A nanobody against Pseudomonas Immunity protein 10

The surface this nanobody covers on Immunity protein 10 from Pseudomonas is mostly beta strand. Hydrophobic side chains lie there among polar ones, with glutamates and acidic loops around them.

The target sequence is: MDNKFTAICFNSSREEDALIVGFADSHDEPSEFIILQRSDEIDDQDEDLGQDTYYVEVGSPGVAGYGGLKKVEIFVDKVVFSFVEAYGWVQSLNSVQVNISSSVVESEEIFLALNDVFMGEVTLLRY

The starting nanobody is: QVQLVESGGGLVRPGGSLRLSCAASGSTSILSLMGWYRQAPGKQRELVARILVSGRTGYADSVKGRFTISRDNAKNAVYLQMNSLKPEDTAVYYCNAVTWLPGLRFYWGQGTQVTVSS

A model of the two together, with the target as the first chain:
Amino acid sequence: MDNKFTAICFNSSREEDALIVGFADSHDEPSEFIILQRSDEIDDQDEDLGQDTYYVEVGSPGVAGYGGLKKVEIFVDKVVFSFVEAYGWVQSLNSVQVNISSSVVESEEIFLALNDVFMGEVTLLRY
Amino acid sequence: QVQLVESGGGLVRPGGSLRLSCAASGSTSILSLMGWYRQAPGKQRELVARILVSGRTGYADSVKGRFTISRDNAKNAVYLQMNSLKPEDTAVYYCNAVTWLPGLRFYWGQGTQVTVSS
Repeated sequence: MDNKFTAICFNSSREEDALIVGFADSHDEPSEFIILQRSDEIDDQDEDLGQDTYYVEVGSPGVAGYGGLKKVEIFVDKVVFSFVEAYGWVQSLNSVQVNISSSVVESEEIFLALNDVFMGEVTLLRY
Repeated sequence: QVQLVESGGGLVRPGGSLRLSCAASGSTSILSLMGWYRQAPGKQRELVARILVSGRTGYADSVKGRFTISRDNAKNAVYLQMNSLKPEDTAVYYCNAVTWLPGLRFYWGQGTQVTVSS
């Protein structure tokens, strides 16, 4: 399943114990969104188990879990999240394409925010 | 400043039921996303169920068919009906709200313990 939506908002914020990055199709009543988090409660400084420590929530089909991204591709006007096939919580979701205008957020800002969430665990490409 | 208060946790035997409630205070606006997370000992906090202002819901696979989330938009309240409880549902359950305006913020309750044990 390939999901696609147009985001009109982007946010990157540090809330107490987590870094949170989000894309949504509405400011006040989002129906499509993708949210990524990295929690400070995870000891990512000492983690050598090869486990992904970032968390992903996808509004459609309404799934969430740790890890599961194969790569993320950042373009001027869109971001494409590609998932690992048959990864646990991901199941049949193959990709989420977020169309987002550079007037909402510049691609460099998206890159920096996602880089901080992923900490090198996900192939992150800019075009 | 939004505050979330959970209630309804407790000790229950396998196969039993509990209903969790969460009320928001300190906000005059309807909260966009509300939901329930849980955290078992030694594990990361995970999403259990999410509900949008529209009433659309999403569930973790492990609880589908057993748990039902609902909300009362006028009260900024969210509920979790938990049926057919299993020992693996044992966790602290946290009410969660997410706002996108003026910026992306997560709000958390203090948590309510759910223990499913013989």

Numbering runs sequentially along each chain, without an antibody scheme. All structures and binding effects here are computed estimates that only experiments could confirm.

At the start, the nanobody's CDR3 lays Trp100, Leu104 and Phe106 across the target's strands, CDR1 meets the target's Pro30 and Phe33, and arginines in CDR2 and CDR3 pair with target glutamates. Every change is made in the nanobody, and each variant is built on and compared with the incumbent, the best design so far.

We begin with Leu104 to Glu in CDR3, and relative to the incumbent, predicted binding deteriorates sharply. The leucine rests against the target's Asn11 and Ile20, while its backbone hydrogen bonds to Ser13. With glutamate, the nanobody cannot be placed reliably. Burying a carboxylate against an isoleucine, near the target's Glu15, is probably costly.

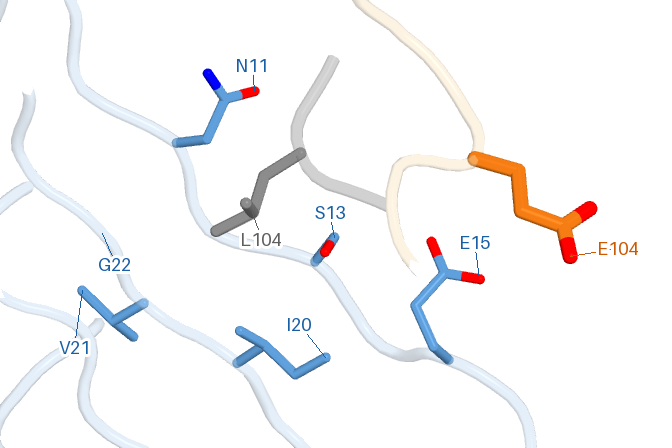
Leu104 to Glu, laid onto the incumbent's pose near target Asn11, Ser13, Glu15 and Ile20, with the old side chain gray, the new one orange and target residues blue. Dashes in these pictures mark polar contacts in a single prediction; some don't hold up in repeat predictions, and the text doesn't count them.

With Leu104 to Asn, the modelled complex weakens greatly. Again no dependable pose emerges. Asparagine is neutral and roughly leucine's shape, so charge cannot be the whole problem. I infer that the spot beside the target's Ile20 needs a nonpolar partner.

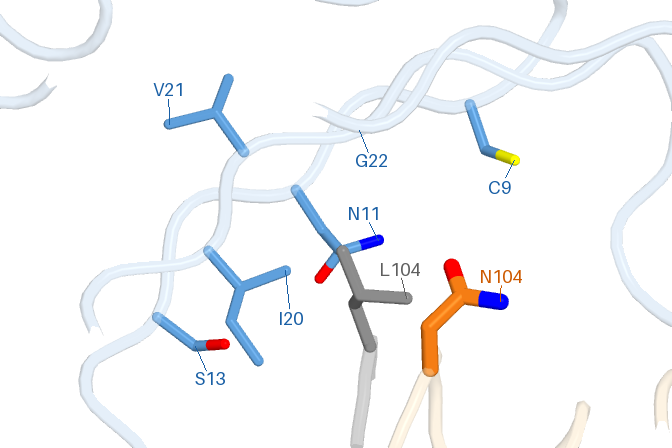
Leu104 to Asn, laid onto the incumbent's pose near target Asn11, Ser13 and Ile20.

Phe106 to Trp, also in CDR3, seems to hurt predicted binding. Phenylalanine touches the target's Ile20, Ile35 and Gln37; tryptophan keeps the isoleucines but trades Gln37 for Tyr55. In the framework, Gln44 gains contacts with the target's Leu49 and Gly50, while Arg45 loses its backbone hydrogen bond to the target's Tyr66. The larger ring may be nudging the nanobody out of position.

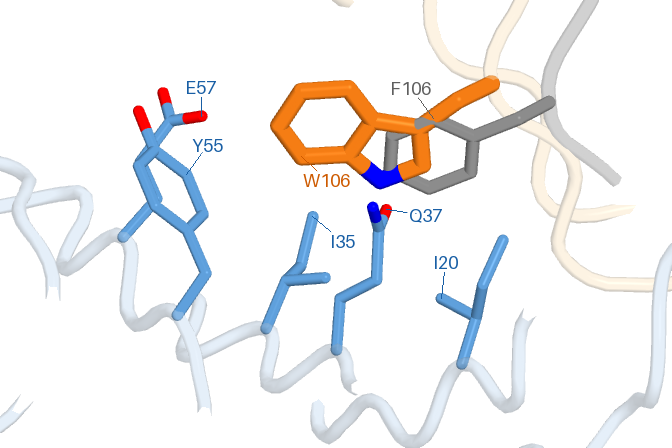
Phe106 to Trp, with target Ile20, Ile35, Gln37 and Tyr55.

For Gly58 to Asp in CDR2, we'd expect binding on par with the incumbent's. Glycine only grazes the target's Gly62, and aspartate makes fuller contact, but the nanobody's Arg56 stops leaning on the target's Ser31. There seems to be room for a short side chain, with no net gain from this one.

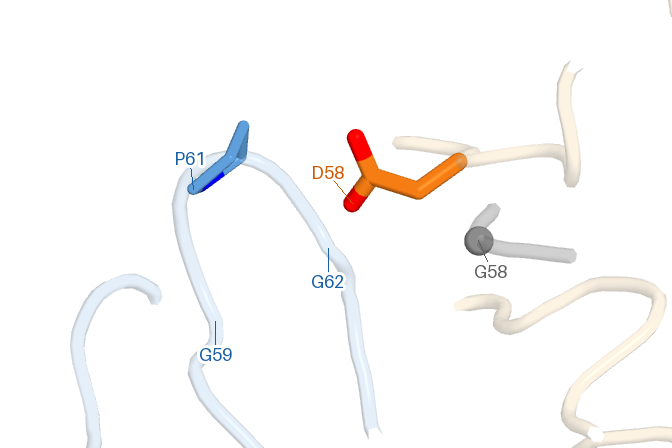
Gly58 to Asp, with target Gly59, Pro61 and Gly62.

After Leu33 to Ile in CDR1, predicted binding is essentially unchanged. Leucine sits against the target's Phe33, and isoleucine keeps that contact while also reaching Pro30. Either hydrophobic shape appears to serve, and the extra contact does not earn it a place.

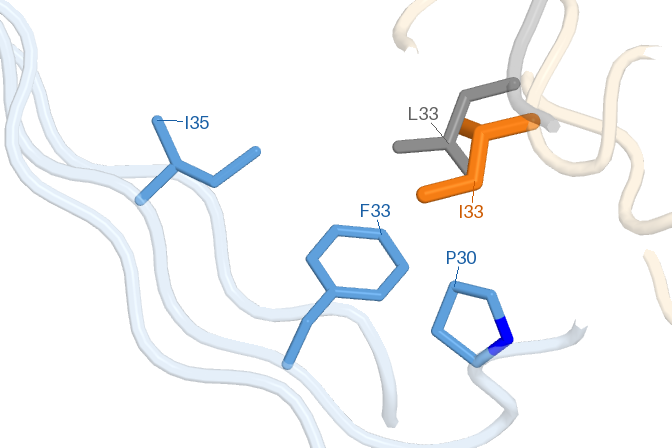
Leu33 to Ile, with target Pro30, Phe33 and Ile35.

With Arg56 to Lys in CDR2, the modelled complex holds about as before. Arginine forms a salt bridge with the target's Glu32 and hydrogen bonds to the backbone of Ser31 and Gly59. Lysine keeps the salt bridge and the Ser31 bond, and bonds to Ser60 in place of Gly59. A long, positive side chain may be all this spot requires. Arginine stays.

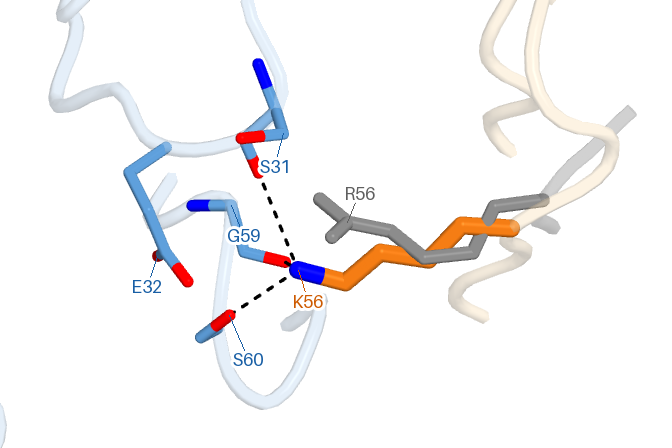
Arg56 to Lys, with target Ser31, Glu32, Gly59 and Ser60.

Leu104 to Val appears to harm binding in the prediction. Valine still touches the target's Asn11 and Ile20 and keeps the backbone bond to Ser13. Elsewhere, the nanobody's Gln44 and Trp100 even pick up the target's Gln51 and Phe33, respectively. The contacts don't explain the loss, though a side chain one carbon smaller may fill the space less well.

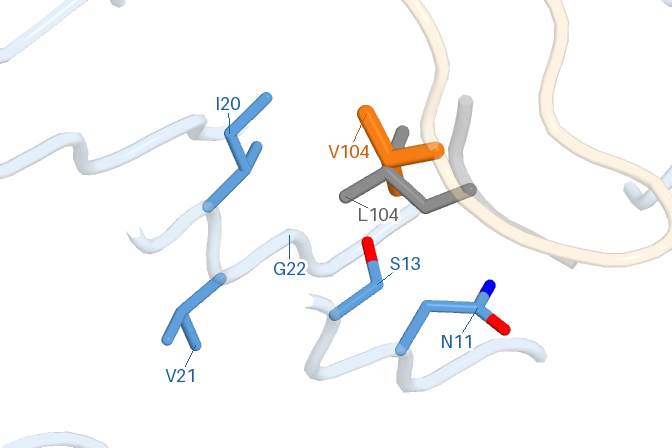
Leu104 to Val, with target Asn11, Ser13 and Ile20.

For Phe106 to His, we'd expect much weaker binding than the incumbent's. The phenyl ring's seat on the target's Ile20, Ile35 and Gln37 gives way to an uncertain placement of the whole nanobody. Histidine is aromatic, but it is smaller and more polar, and probably covers those isoleucines poorly.

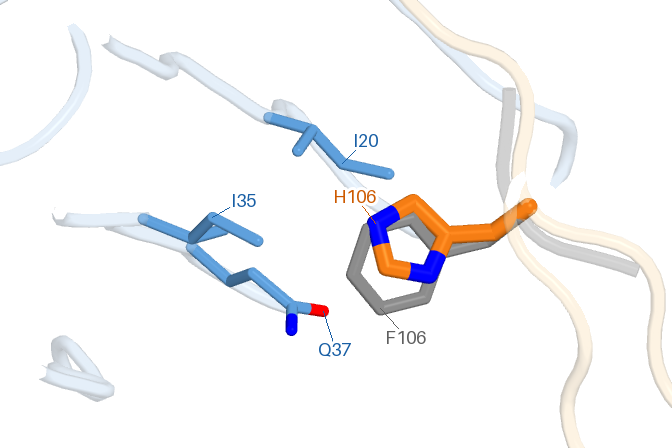
Phe106 to His, laid onto the incumbent's pose near target Ile20, Ile35 and Gln37.

On changing Trp100 to Ser in CDR3, computed binding falls steeply. The indole spreads over the target's Cys9, Gly22, Phe23, Ala24, Pro30 and Ile35, and the serine variant finds no trustworthy pose. A small hydroxyl side chain leaves that broad, largely nonpolar patch uncovered, which suggests the tryptophan is an anchor.

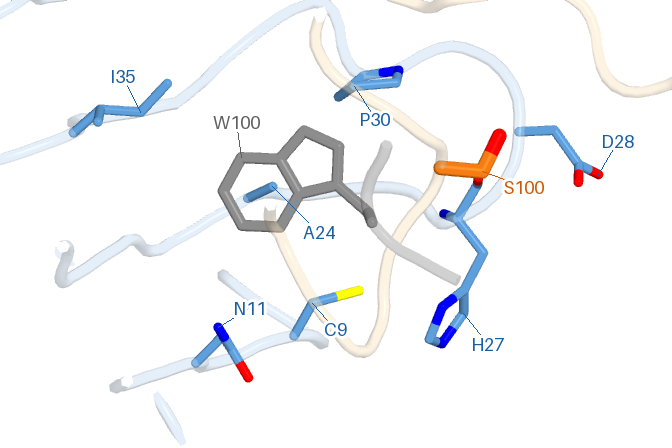
Trp100 to Ser, with target Cys9, Ala24, Pro30 and Ile35.

Owing to Leu33 to Lys, the predicted complex becomes far weaker. Where leucine met the target's Phe33, there is now no interface we can read with confidence. Since isoleucine was tolerated, the likely trouble is a charge in a hydrophobic contact, even on a target this acidic.

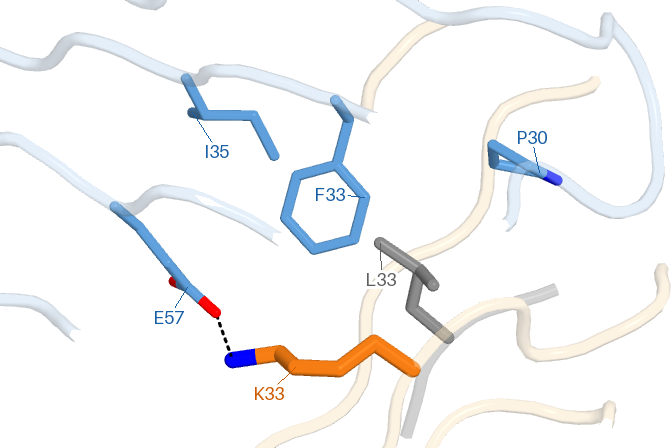
Leu33 to Lys, with target Pro30, Phe33, Ile35 and Glu57.

Val53 to Phe and Gly58 to Ser, made together in CDR2, seem to help predicted binding. Phenylalanine lies against the target's Glu29, as valine did, and may cover more of its aliphatic stem. Serine firms up glycine's marginal contact with the target's Gly62. Neither change is tested alone, so the credit cannot be divided. Both pass into the new incumbent.

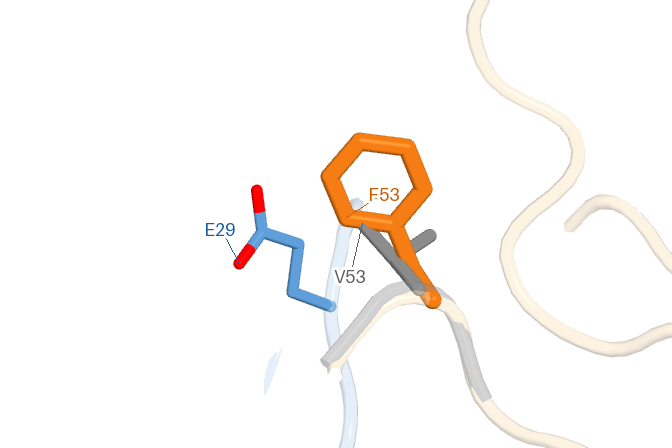
Val53 to Phe, with target Glu29.

For Gly103 to Ala in CDR3, we'd expect stronger binding than the incumbent's. Both residues merely brush the target's Asn11. Elsewhere, the nanobody's Ile30 gains contact with the target's Asp28, and Trp100 loses the target's Pro30. These shifts offer no clear explanation, but alanine restricts the backbone and may steady the loop. It is carried forward.

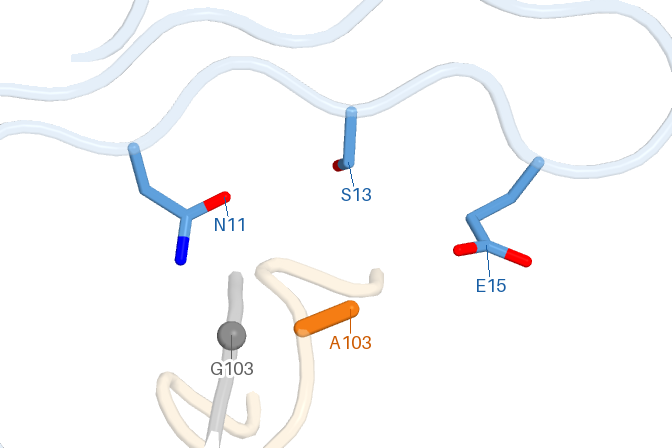
Gly103 to Ala, with target Asn11, Ser13 and Glu15.

With Ser58 to Gln, predicted binding deteriorates relative to this incumbent. Serine now only skims the target's Pro61 and Gly62, whereas glutamine presses on Gly62 and hydrogen bonds to the Gly59 backbone. However, the nanobody's Arg56 loses its salt bridge to the target's Glu32, and Leu52 loses the target's Ser31. The longer side chain seems to gain its bond at its neighbors' expense.

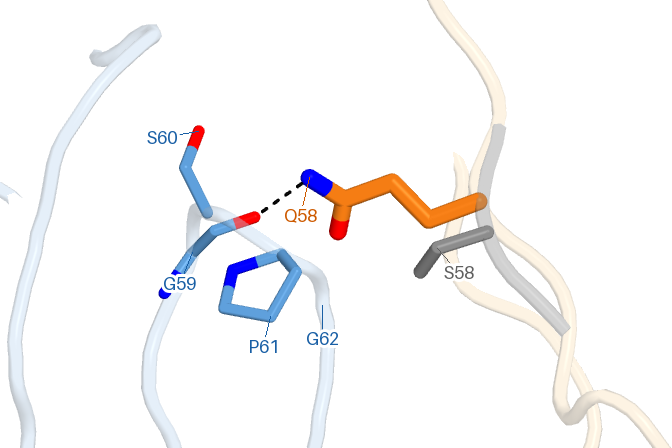
Ser58 to Gln, with target Gly59, Pro61 and Gly62.

Owing to Phe106 to Tyr, the modelled complex strengthens. The ring stays on the target's Ile35 and Gln37, gives up Ile20, and gains a hydrogen bond to Glu57, while the nanobody's Leu104 loses a backbone bond to the target's Asn11. Tyrosine plausibly suits this spot because it keeps the six-membered ring and offers a hydroxyl to a nearby carboxylate. This variant becomes the incumbent.

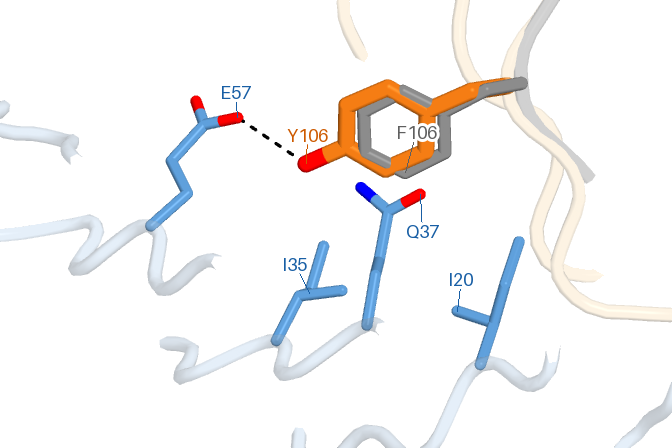
Phe106 to Tyr, with target Ile20, Ile35, Gln37 and Glu57.

Trp100 to Met together with Tyr106 to His looks very damaging to predicted binding. Methionine touches only the target's Asp28, abandoning the indole's whole patch. Histidine touches the target's Ile20 but loses Ile35, Gln37 and the Glu57 bond. The nanobody's Ile30 and Gln44 also lose contacts, though its Tyr37 gains the target's Tyr55. Histidine at 106 fared badly before, so we cannot tell what methionine alone would cost.

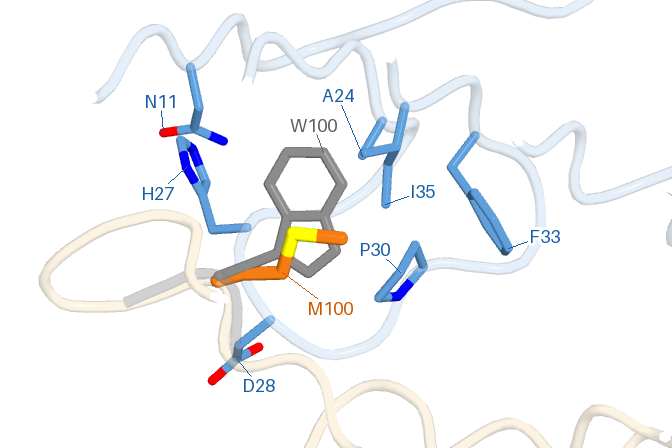
Trp100 to Met, with target Asn11, Ala24, Asp28, Pro30, Phe33 and Ile35.

For Tyr106 to Val, we'd expect binding far below the incumbent's. The prediction no longer settles on a convincing arrangement. Valine is too short to span the target's Ile35 and Gln37 as the ring does, and it cannot donate a hydrogen bond to Glu57. Hydrophobicity alone appears insufficient here.

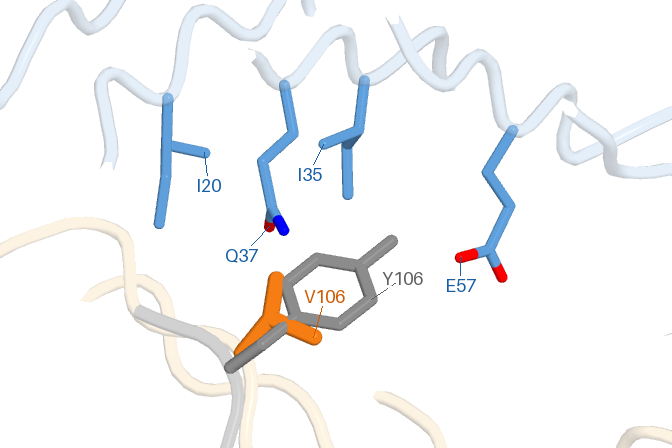
Tyr106 to Val, with target Ile20, Ile35, Gln37 and Glu57.

After Leu104 to Ile, computed binding stays about level. Isoleucine keeps the target's Asn11, Ile20 and Ile35 and adds Gly22, but lacks the backbone bond to Ser13. The nanobody's Leu52 and Tyr106 also slip off the target's Phe33 and Gln37, respectively. Since isoleucine is branched like valine yet is tolerated, nonpolar volume probably matters more than branching. Leucine remains.

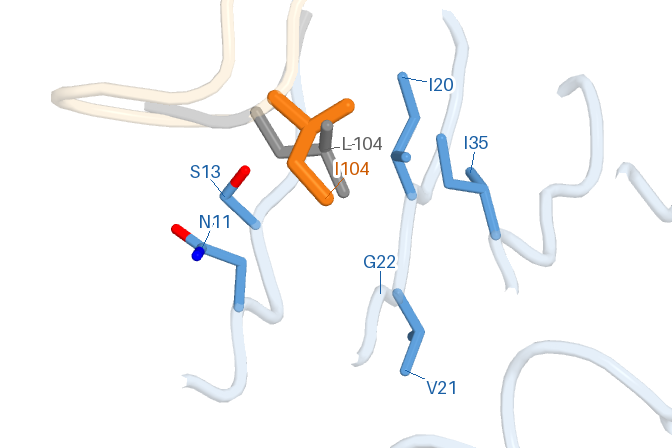
Leu104 to Ile, with target Asn11, Ser13, Ile20, Gly22 and Ile35.

The best design overall therefore carries Val53 to Phe, Gly58 to Ser, Gly103 to Ala and Phe106 to Tyr. It is predicted to bind far better than the starting nanobody, with a confidently modelled interface.

Its sequence is: QVQLVESGGGLVRPGGSLRLSCAASGSTSILSLMGWYRQAPGKQRELVARILFSGRTSYADSVKGRFTISRDNAKNAVYLQMNSLKPEDTAVYYCNAVTWLPALRYYWGQGTQVTVSS

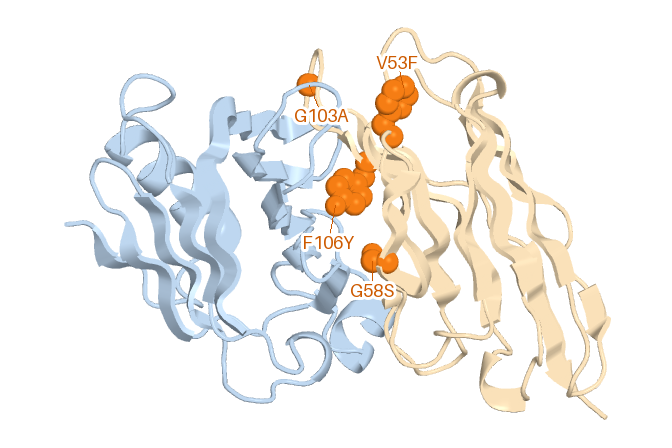
The final complex, with the target pale blue, the nanobody pale orange and the side chains that differ from the start as orange spheres.

The predictions favor a binder whose CDR3 covers the target's strands with well-fitted, largely nonpolar side chains. They favor tryptophan at 100 over the patch around the target's Gly22, Ala24 and Ile35, and leucine or isoleucine at 104 against the target's Ile20. At 106 they favor a six-membered aromatic ring, preferably tyrosine reaching the target's Glu57. Alanine is preferred to glycine at 103, and leucine or isoleucine suits 33, against the target's Phe33.

Around that core, arginine or lysine at 56 pairs with the target's Glu32, and Phe53 with Ser58 is favored as a combination. The nanobody's Arg50 and Arg105 also form salt bridges, to the target's Glu57 and to Glu15 and Glu16 respectively, but are never varied.

The predictions argue against charged or polar side chains at 104, lysine at 33, and shrinking the hydrophobic residues at 100, 104 or 106. They also disfavor histidine or tryptophan at 106 and the longer glutamine at 58, where a new hydrogen bond comes with the loss of a neighboring salt bridge.